Fitting a nanobody to a YgjP-like metallopeptidase domain

The chemical problem at this site is one of mixed company. The surface is largely helical, and its aromatic and aliphatic side chains sit right beside charged ones. A binder has to cover the greasy parts while leaving the charges either a partner or a way out to water. Our target is a YgjP-like metallopeptidase domain-containing protein, possibly just one domain of it, and our binder is a 124-residue nanobody. Nothing here is measured in the laboratory: every structure and every effect on binding is a computed prediction.

The target sequence is: MKKSATPDWEPLEETVPFDLFKAEVQAWAQRLEVTPHEIHLRPMKRKWASCSSRGRLTFDTELLRQPAEFRREVIVHELLHLKVPNHGPLFKALLRAYLASDS

The starting nanobody is: QVQLVESGGGLVQTGDSLRLSCAASGRTLSLITMGWFRQAPGKERELVAAIDFMLEDIYYADFAKGRFTISRDNAKNMLYLRMSSLKPEDTAVYYCAARQLFSDSLSPSTFAYWGQGTQVTVSS

Residues are numbered sequentially along each chain, not by an antibody scheme. Each design is made from the running best and compared with it.

We begin in the nanobody's CDR3 with Phe102Trp, and predicted binding is improved. The phenylalanine lies against the target's Leu95, Arg96 and Leu99. Tryptophan keeps the last two, and its backbone makes a hydrogen bond to the target's Glu73. The broader indole ring plausibly covers more of this helical surface, including the long stem of the arginine. This design becomes the running best.

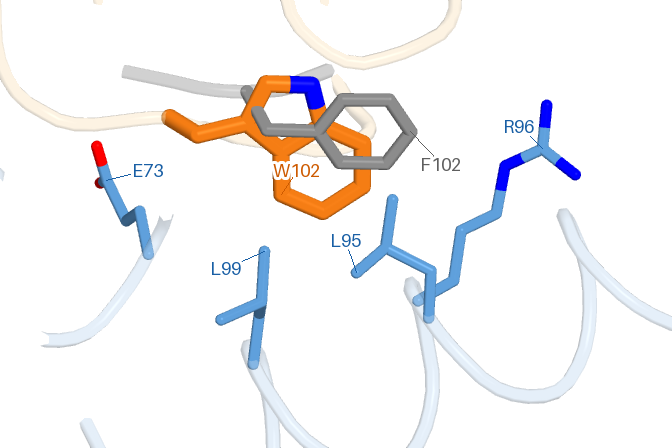
Phe102Trp near target Glu73, Leu95, Arg96 and Leu99, with the old side chain gray, the new one orange and the target blue. These views use one predicted model apiece and draw its polar contacts as dashes; the text goes by what most predictions agree on, which may be fewer bonds.

Next, Leu29Phe in CDR1 and Leu55Tyr in CDR2 are together predicted to weaken binding greatly. Leu29 had been nestled among the target's Ala5, Pro7, Glu10 and Trp48, and Leu55 against its Lys92 and Leu95. With the two rings in place, no reliable bound structure emerges. One or both may be too bulky, and we keep the leucines.

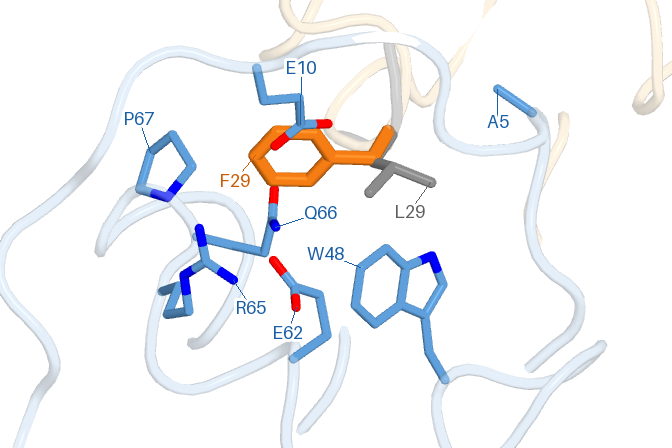
Leu29Phe overlaid on the earlier pose, near target Ala5, Glu10 and Trp48.

With Leu55Met in CDR2 and Asp104Ile in CDR3, predicted affinity is higher. Where leucine touched the target's Lys92 and Leu95, the flexible methionine reaches His77, His87, Phe91 and Lys92, and its backbone hydrogen-bonds to His87. Ile104 gives up the aspartate's salt bridge to target Arg96 but still leans on that residue. Elsewhere, the binder's Trp102 picks up Lys92, while its Arg27, Leu29 and Met54 each shed an interaction. Better nonpolar packing may outweigh those losses, though we cannot divide the credit. Both mutations carry forward.

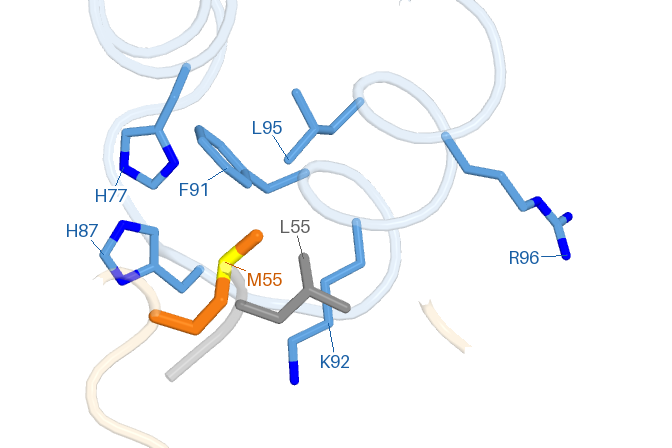
Leu55Met among target His77, His87, Phe91 and Lys92.

Now take Met55Leu with Trp102Phe, a pair expected to hurt badly. The methionine's contacts around target His87 and the tryptophan's along Lys92, Leu95 and Arg96 give way to a complex that cannot be placed with confidence. Both replacements were present in the starting nanobody, so what a position tolerates seems to depend on its neighbors. The running best stands.

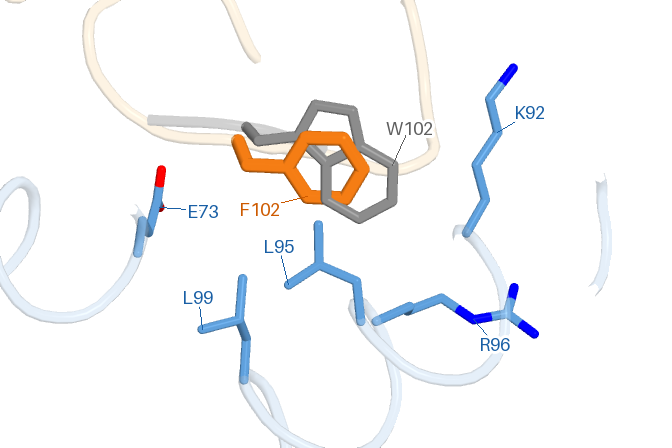
Trp102Phe overlaid on the earlier pose, near target Glu73, Lys92, Leu95 and Arg96.

Ser30Thr, in CDR1, is predicted to strengthen binding. Serine touches only the target's Phe70, whereas threonine touches Gln66 as well, and the binder's Ile104 now also meets target Lys92. The added methyl group probably fills a little space beside the aromatic ring without sacrificing the hydroxyl. We keep Thr30.

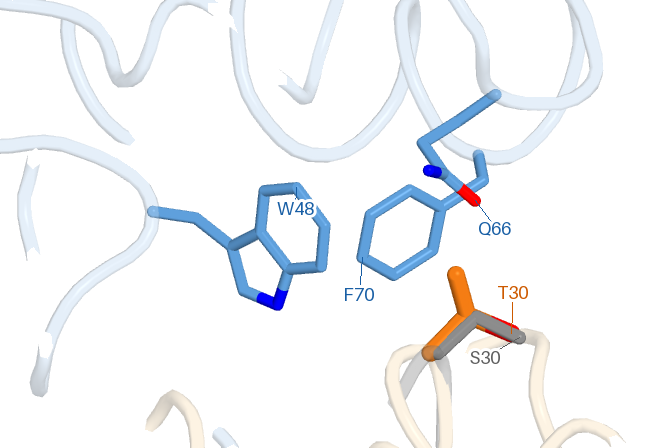
Ser30Thr near target Trp48, Gln66 and Phe70, with the old binder overlaid on the new pose.

The design with Met55Arg and Asp57Glu, both in CDR2, is far inferior by the score. Beforehand, Met55 sits against the target's two histidines, Phe91 and Lys92, and Asp57 forms a salt bridge with that lysine. Afterward there is no dependable pose to inspect. Arginine would bring a positive charge close to the lysine, and glutamate might overshoot the bridge, but either could be responsible. Neither is retained.

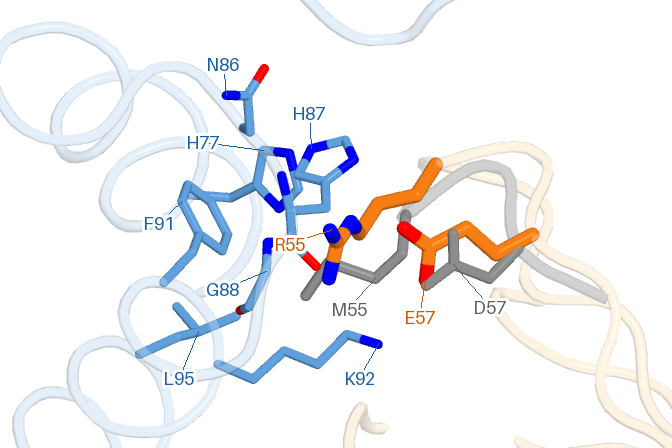
Met55Arg and Asp57Glu overlaid on the earlier pose, near target His77, His87, Phe91 and Lys92.

When Asp57Ala is made on its own, predicted binding is reduced. The salt bridge to target Lys92 disappears, and alanine finds no lasting contact. The binder's Met54 gains a contact with target Glu73, apparently too little to compensate. This suggests that the charge pair contributes, so the aspartate stays.

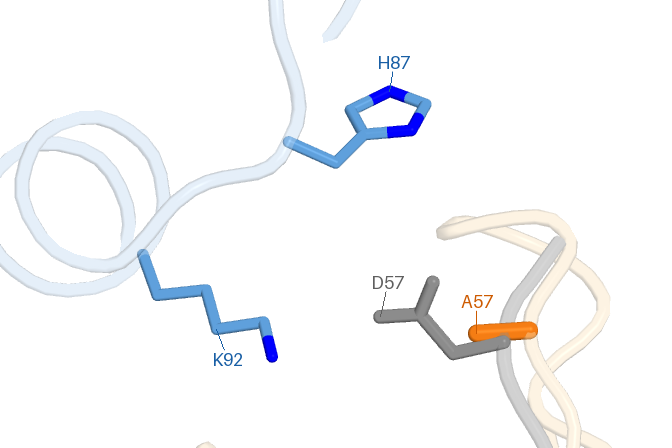
Asp57Ala beside target His87 and Lys92.

Back in CDR1, Ile32Phe gives much lower predicted affinity. Isoleucine rests on the target's Phe70, and one might imagine two rings stacking there, but the model no longer settles on a binding mode. Perhaps the space suits a compact, branched side chain and cannot take a ring. Ile32 remains.

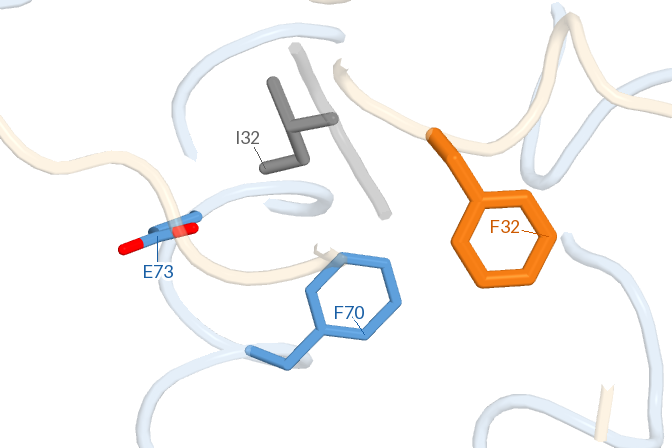
Ile32Phe beside target Phe70 and Glu73.

Combining Glu56Trp in CDR2 with Trp102Pro in CDR3 is expected to hurt severely. Glu56 only grazes the target's Lys47, while Trp102 has its three packing partners and the bond to Glu73. The variant has no trustworthy pose. Proline removes the indole and the backbone NH and restricts the loop, which makes it a natural suspect, although the new tryptophan may contribute too. We set both aside.

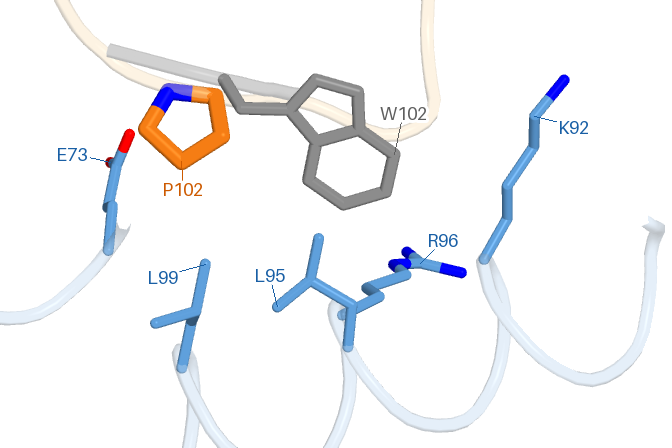
Trp102Pro overlaid on the earlier pose, near target Glu73, Lys92, Leu95 and Arg96.

For Leu31Ile in CDR1 with Met54Phe in CDR2, predicted binding is improved. Position 31 has no persistent target contact before or after. At 54, methionine touches the target's Val74 and His77, whereas phenylalanine lies among Trp48, Phe70 and Val74. An aromatic ring is a good chemical match for that hydrophobic cluster, though an indirect effect of Ile31 on its loop cannot be excluded. The pair joins the running best.

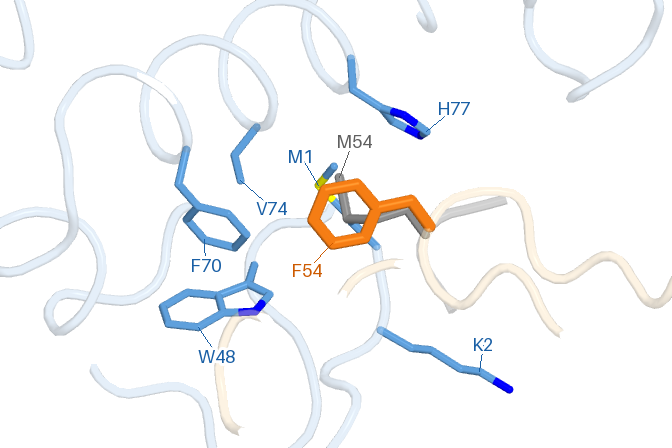
Met54Phe near target Trp48, Phe70, Val74 and His77.

Phe54Asn is predicted to weaken binding. The small polar amide leaves the cluster and merely brushes the target's His77 and His87. The binder's Ile32 also loses target Phe70, and its Ile104 loses Lys92. The ring thus appears to help seat the other loops as well as its own, and we keep it.

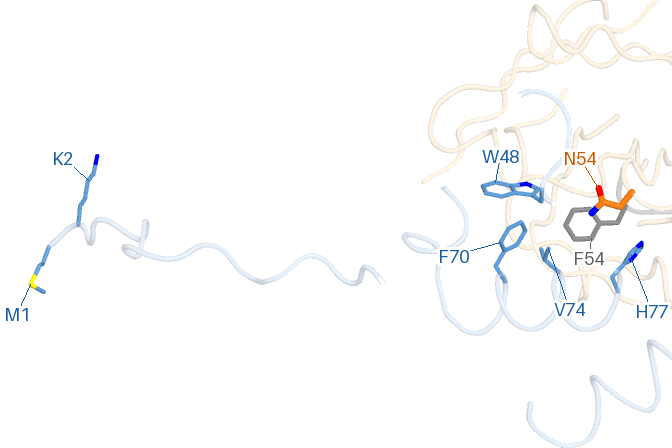
Phe54Asn near target Trp48, Phe70, Val74 and His77.

After Ala112Asp, late in CDR3, predicted binding is essentially unchanged. Neither side chain makes a stable contact with the target, so the new charge presumably has nothing there to attract or repel. The mutation is not carried forward.

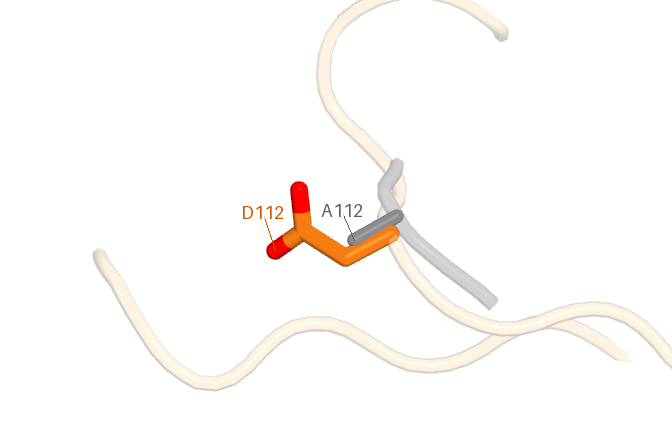
Ala112Asp, with no target residue close enough to be drawn.

With Trp102Asn, predicted affinity is far lower. The indole had spanned the target's Lys92, Leu95 and Arg96, and with asparagine the docking becomes uncertain. Asparagine could still offer a backbone hydrogen bond to Glu73, so the missing nonpolar surface is the likelier cause. Tryptophan stays.

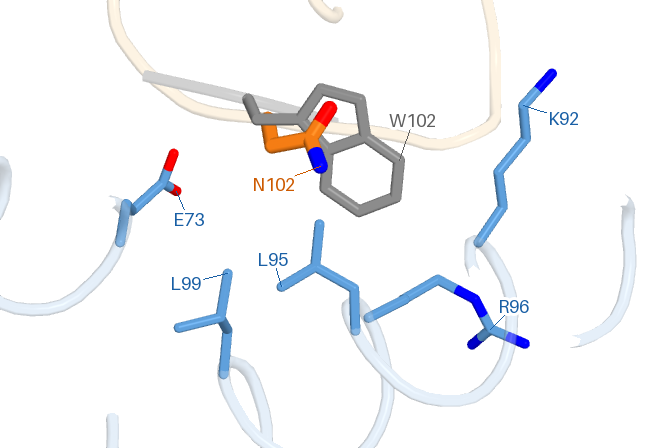
Trp102Asn near target Glu73, Lys92, Leu95 and Arg96.

Phe54Tyr adds a single hydroxyl, and predicted binding is sharply reduced. The ring abandons the target's Trp48, Phe70 and Val74 for Met1, Glu73 and His77, and makes a hydrogen bond to the backbone of Glu73. A reasonable reading is that the hydroxyl cannot be accommodated in the greasy cluster, and that the new bond is poor payment for moving out. We stay with phenylalanine.

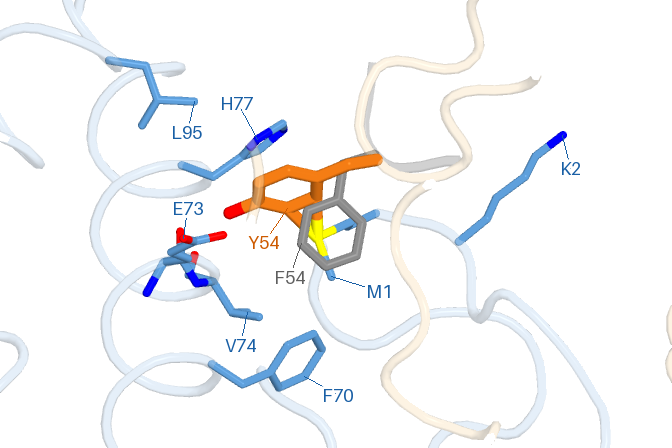
Phe54Tyr near target Met1, Phe70, Glu73, Val74 and His77.

Thr30Leu together with Trp102Phe is greatly inferior by the score. In the running best, Thr30 fits against the target's Trp48, Gln66 and Phe70, and Trp102 holds its usual place by Arg96. The variant yields no convincing arrangement. Leucine may crowd the first site while phenylalanine underfills the second, and we take neither.

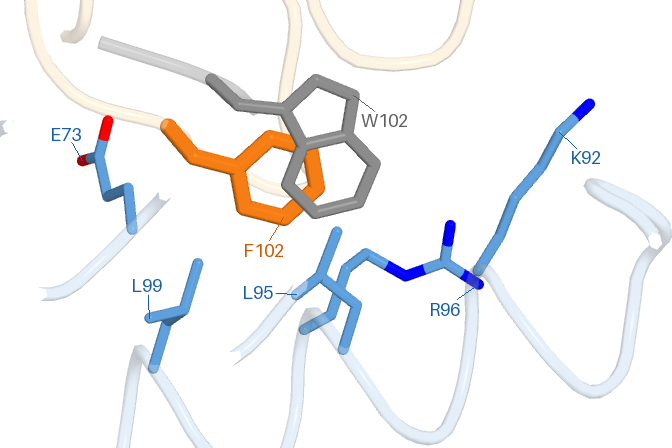
Trp102Phe near target Glu73, Lys92, Leu95 and Arg96.

Two CDR1 mutations, Arg27Tyr and Thr30Phe, are predicted to weaken binding substantially. Arginine hardly reaches the target, whereas Tyr27 packs against its Trp9 and Pro11 and hydrogen-bonds to Gln66. Phe30 keeps Gln66 and Phe70 but exchanges Trp48 for Pro67. The binder's Gly26 and Arg72 gain hydrogen bonds, while its Phe54 trades Trp48 for Glu73. Despite the new contacts, then, two binder residues come off target Trp48, which may be the real cost. Both mutations are dropped.

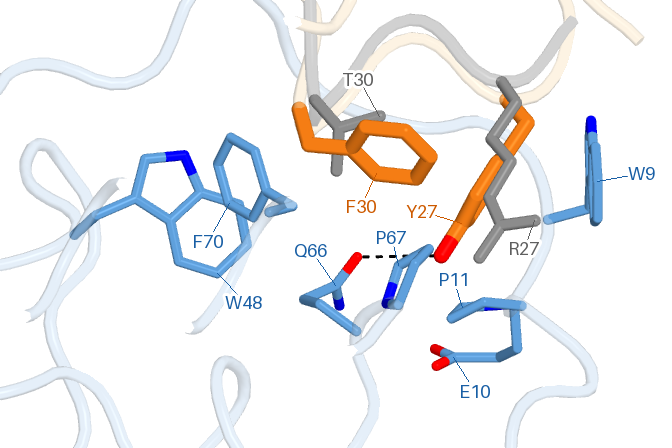
Arg27Tyr and Thr30Phe near target Trp9, Pro11, Trp48, Gln66 and Phe70.

Trp102Phe by itself makes predicted affinity much lower. Phenylalanine keeps the backbone bond to the target's Glu73 and its contacts with Leu95 and Arg96, exchanging Lys92 for Leu99. That modest shift does not fully explain so large a drop, but it suggests that the indole matters beyond the hydrogen bond. This mutation may also account for part of the decline in both pairs that included it. Trp102 is retained.

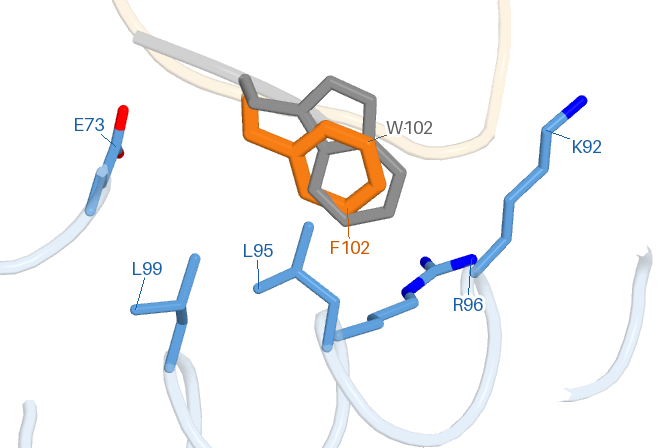
Trp102Phe beside target Glu73, Lys92, Leu95, Arg96 and Leu99.

The best design overall is therefore the one reached with Leu31Ile and Met54Phe, which also carries Ser30Thr, Leu55Met, Phe102Trp and Asp104Ile. Its predicted binding is greatly improved over the start, and its interface is modelled with confidence.

Its sequence is: QVQLVESGGGLVQTGDSLRLSCAASGRTLTIITMGWFRQAPGKERELVAAIDFFMEDIYYADFAKGRFTISRDNAKNMLYLRMSSLKPEDTAVYYCAARQLWSISLSPSTFAYWGQGTQVTVSS

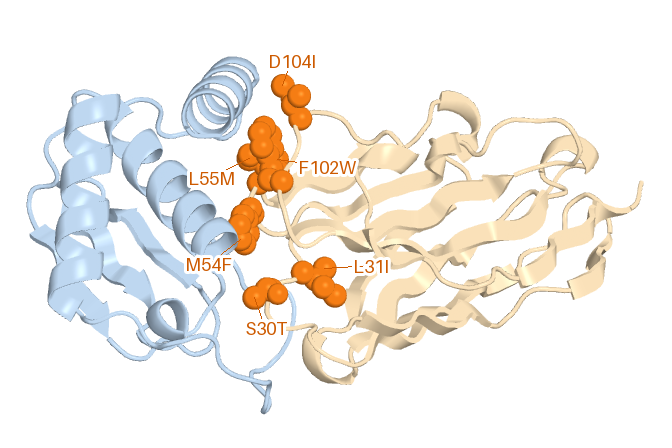
The final complex, with the target pale blue, the binder pale orange and the side chains that differ from the start as orange spheres.

So what does this target want? The predictions favor close nonpolar packing in two areas. Around the target's Trp48, Phe70 and Val74, they favor a hydroxyl-free aromatic ring at binder position 54, supported by compact side chains: Leu29, Thr30 and Ile32. Along the target's Lys92, Leu95 and Arg96, they favor tryptophan at 102, with its backbone bonded to Glu73 and the binder's Leu101 against Glu69 and Glu73. Met55, reaching toward the target's histidines and Phe91, and Ile104, lying on Lys92 and Arg96, are favored as a pair. The binder's Asp57 supplies a negative partner for Lys92.

The predictions argue against polar groups at 54, against phenylalanine or asparagine at 102, against a ring at 32 and against removing the charge at 57. Larger side chains at 29 and 30, tyrosine or arginine at 55 and proline at 102 also look unpromising, though we see them only alongside other mutations. In these models, extra contacts at the rim do not make up for loosening the hydrophobic center.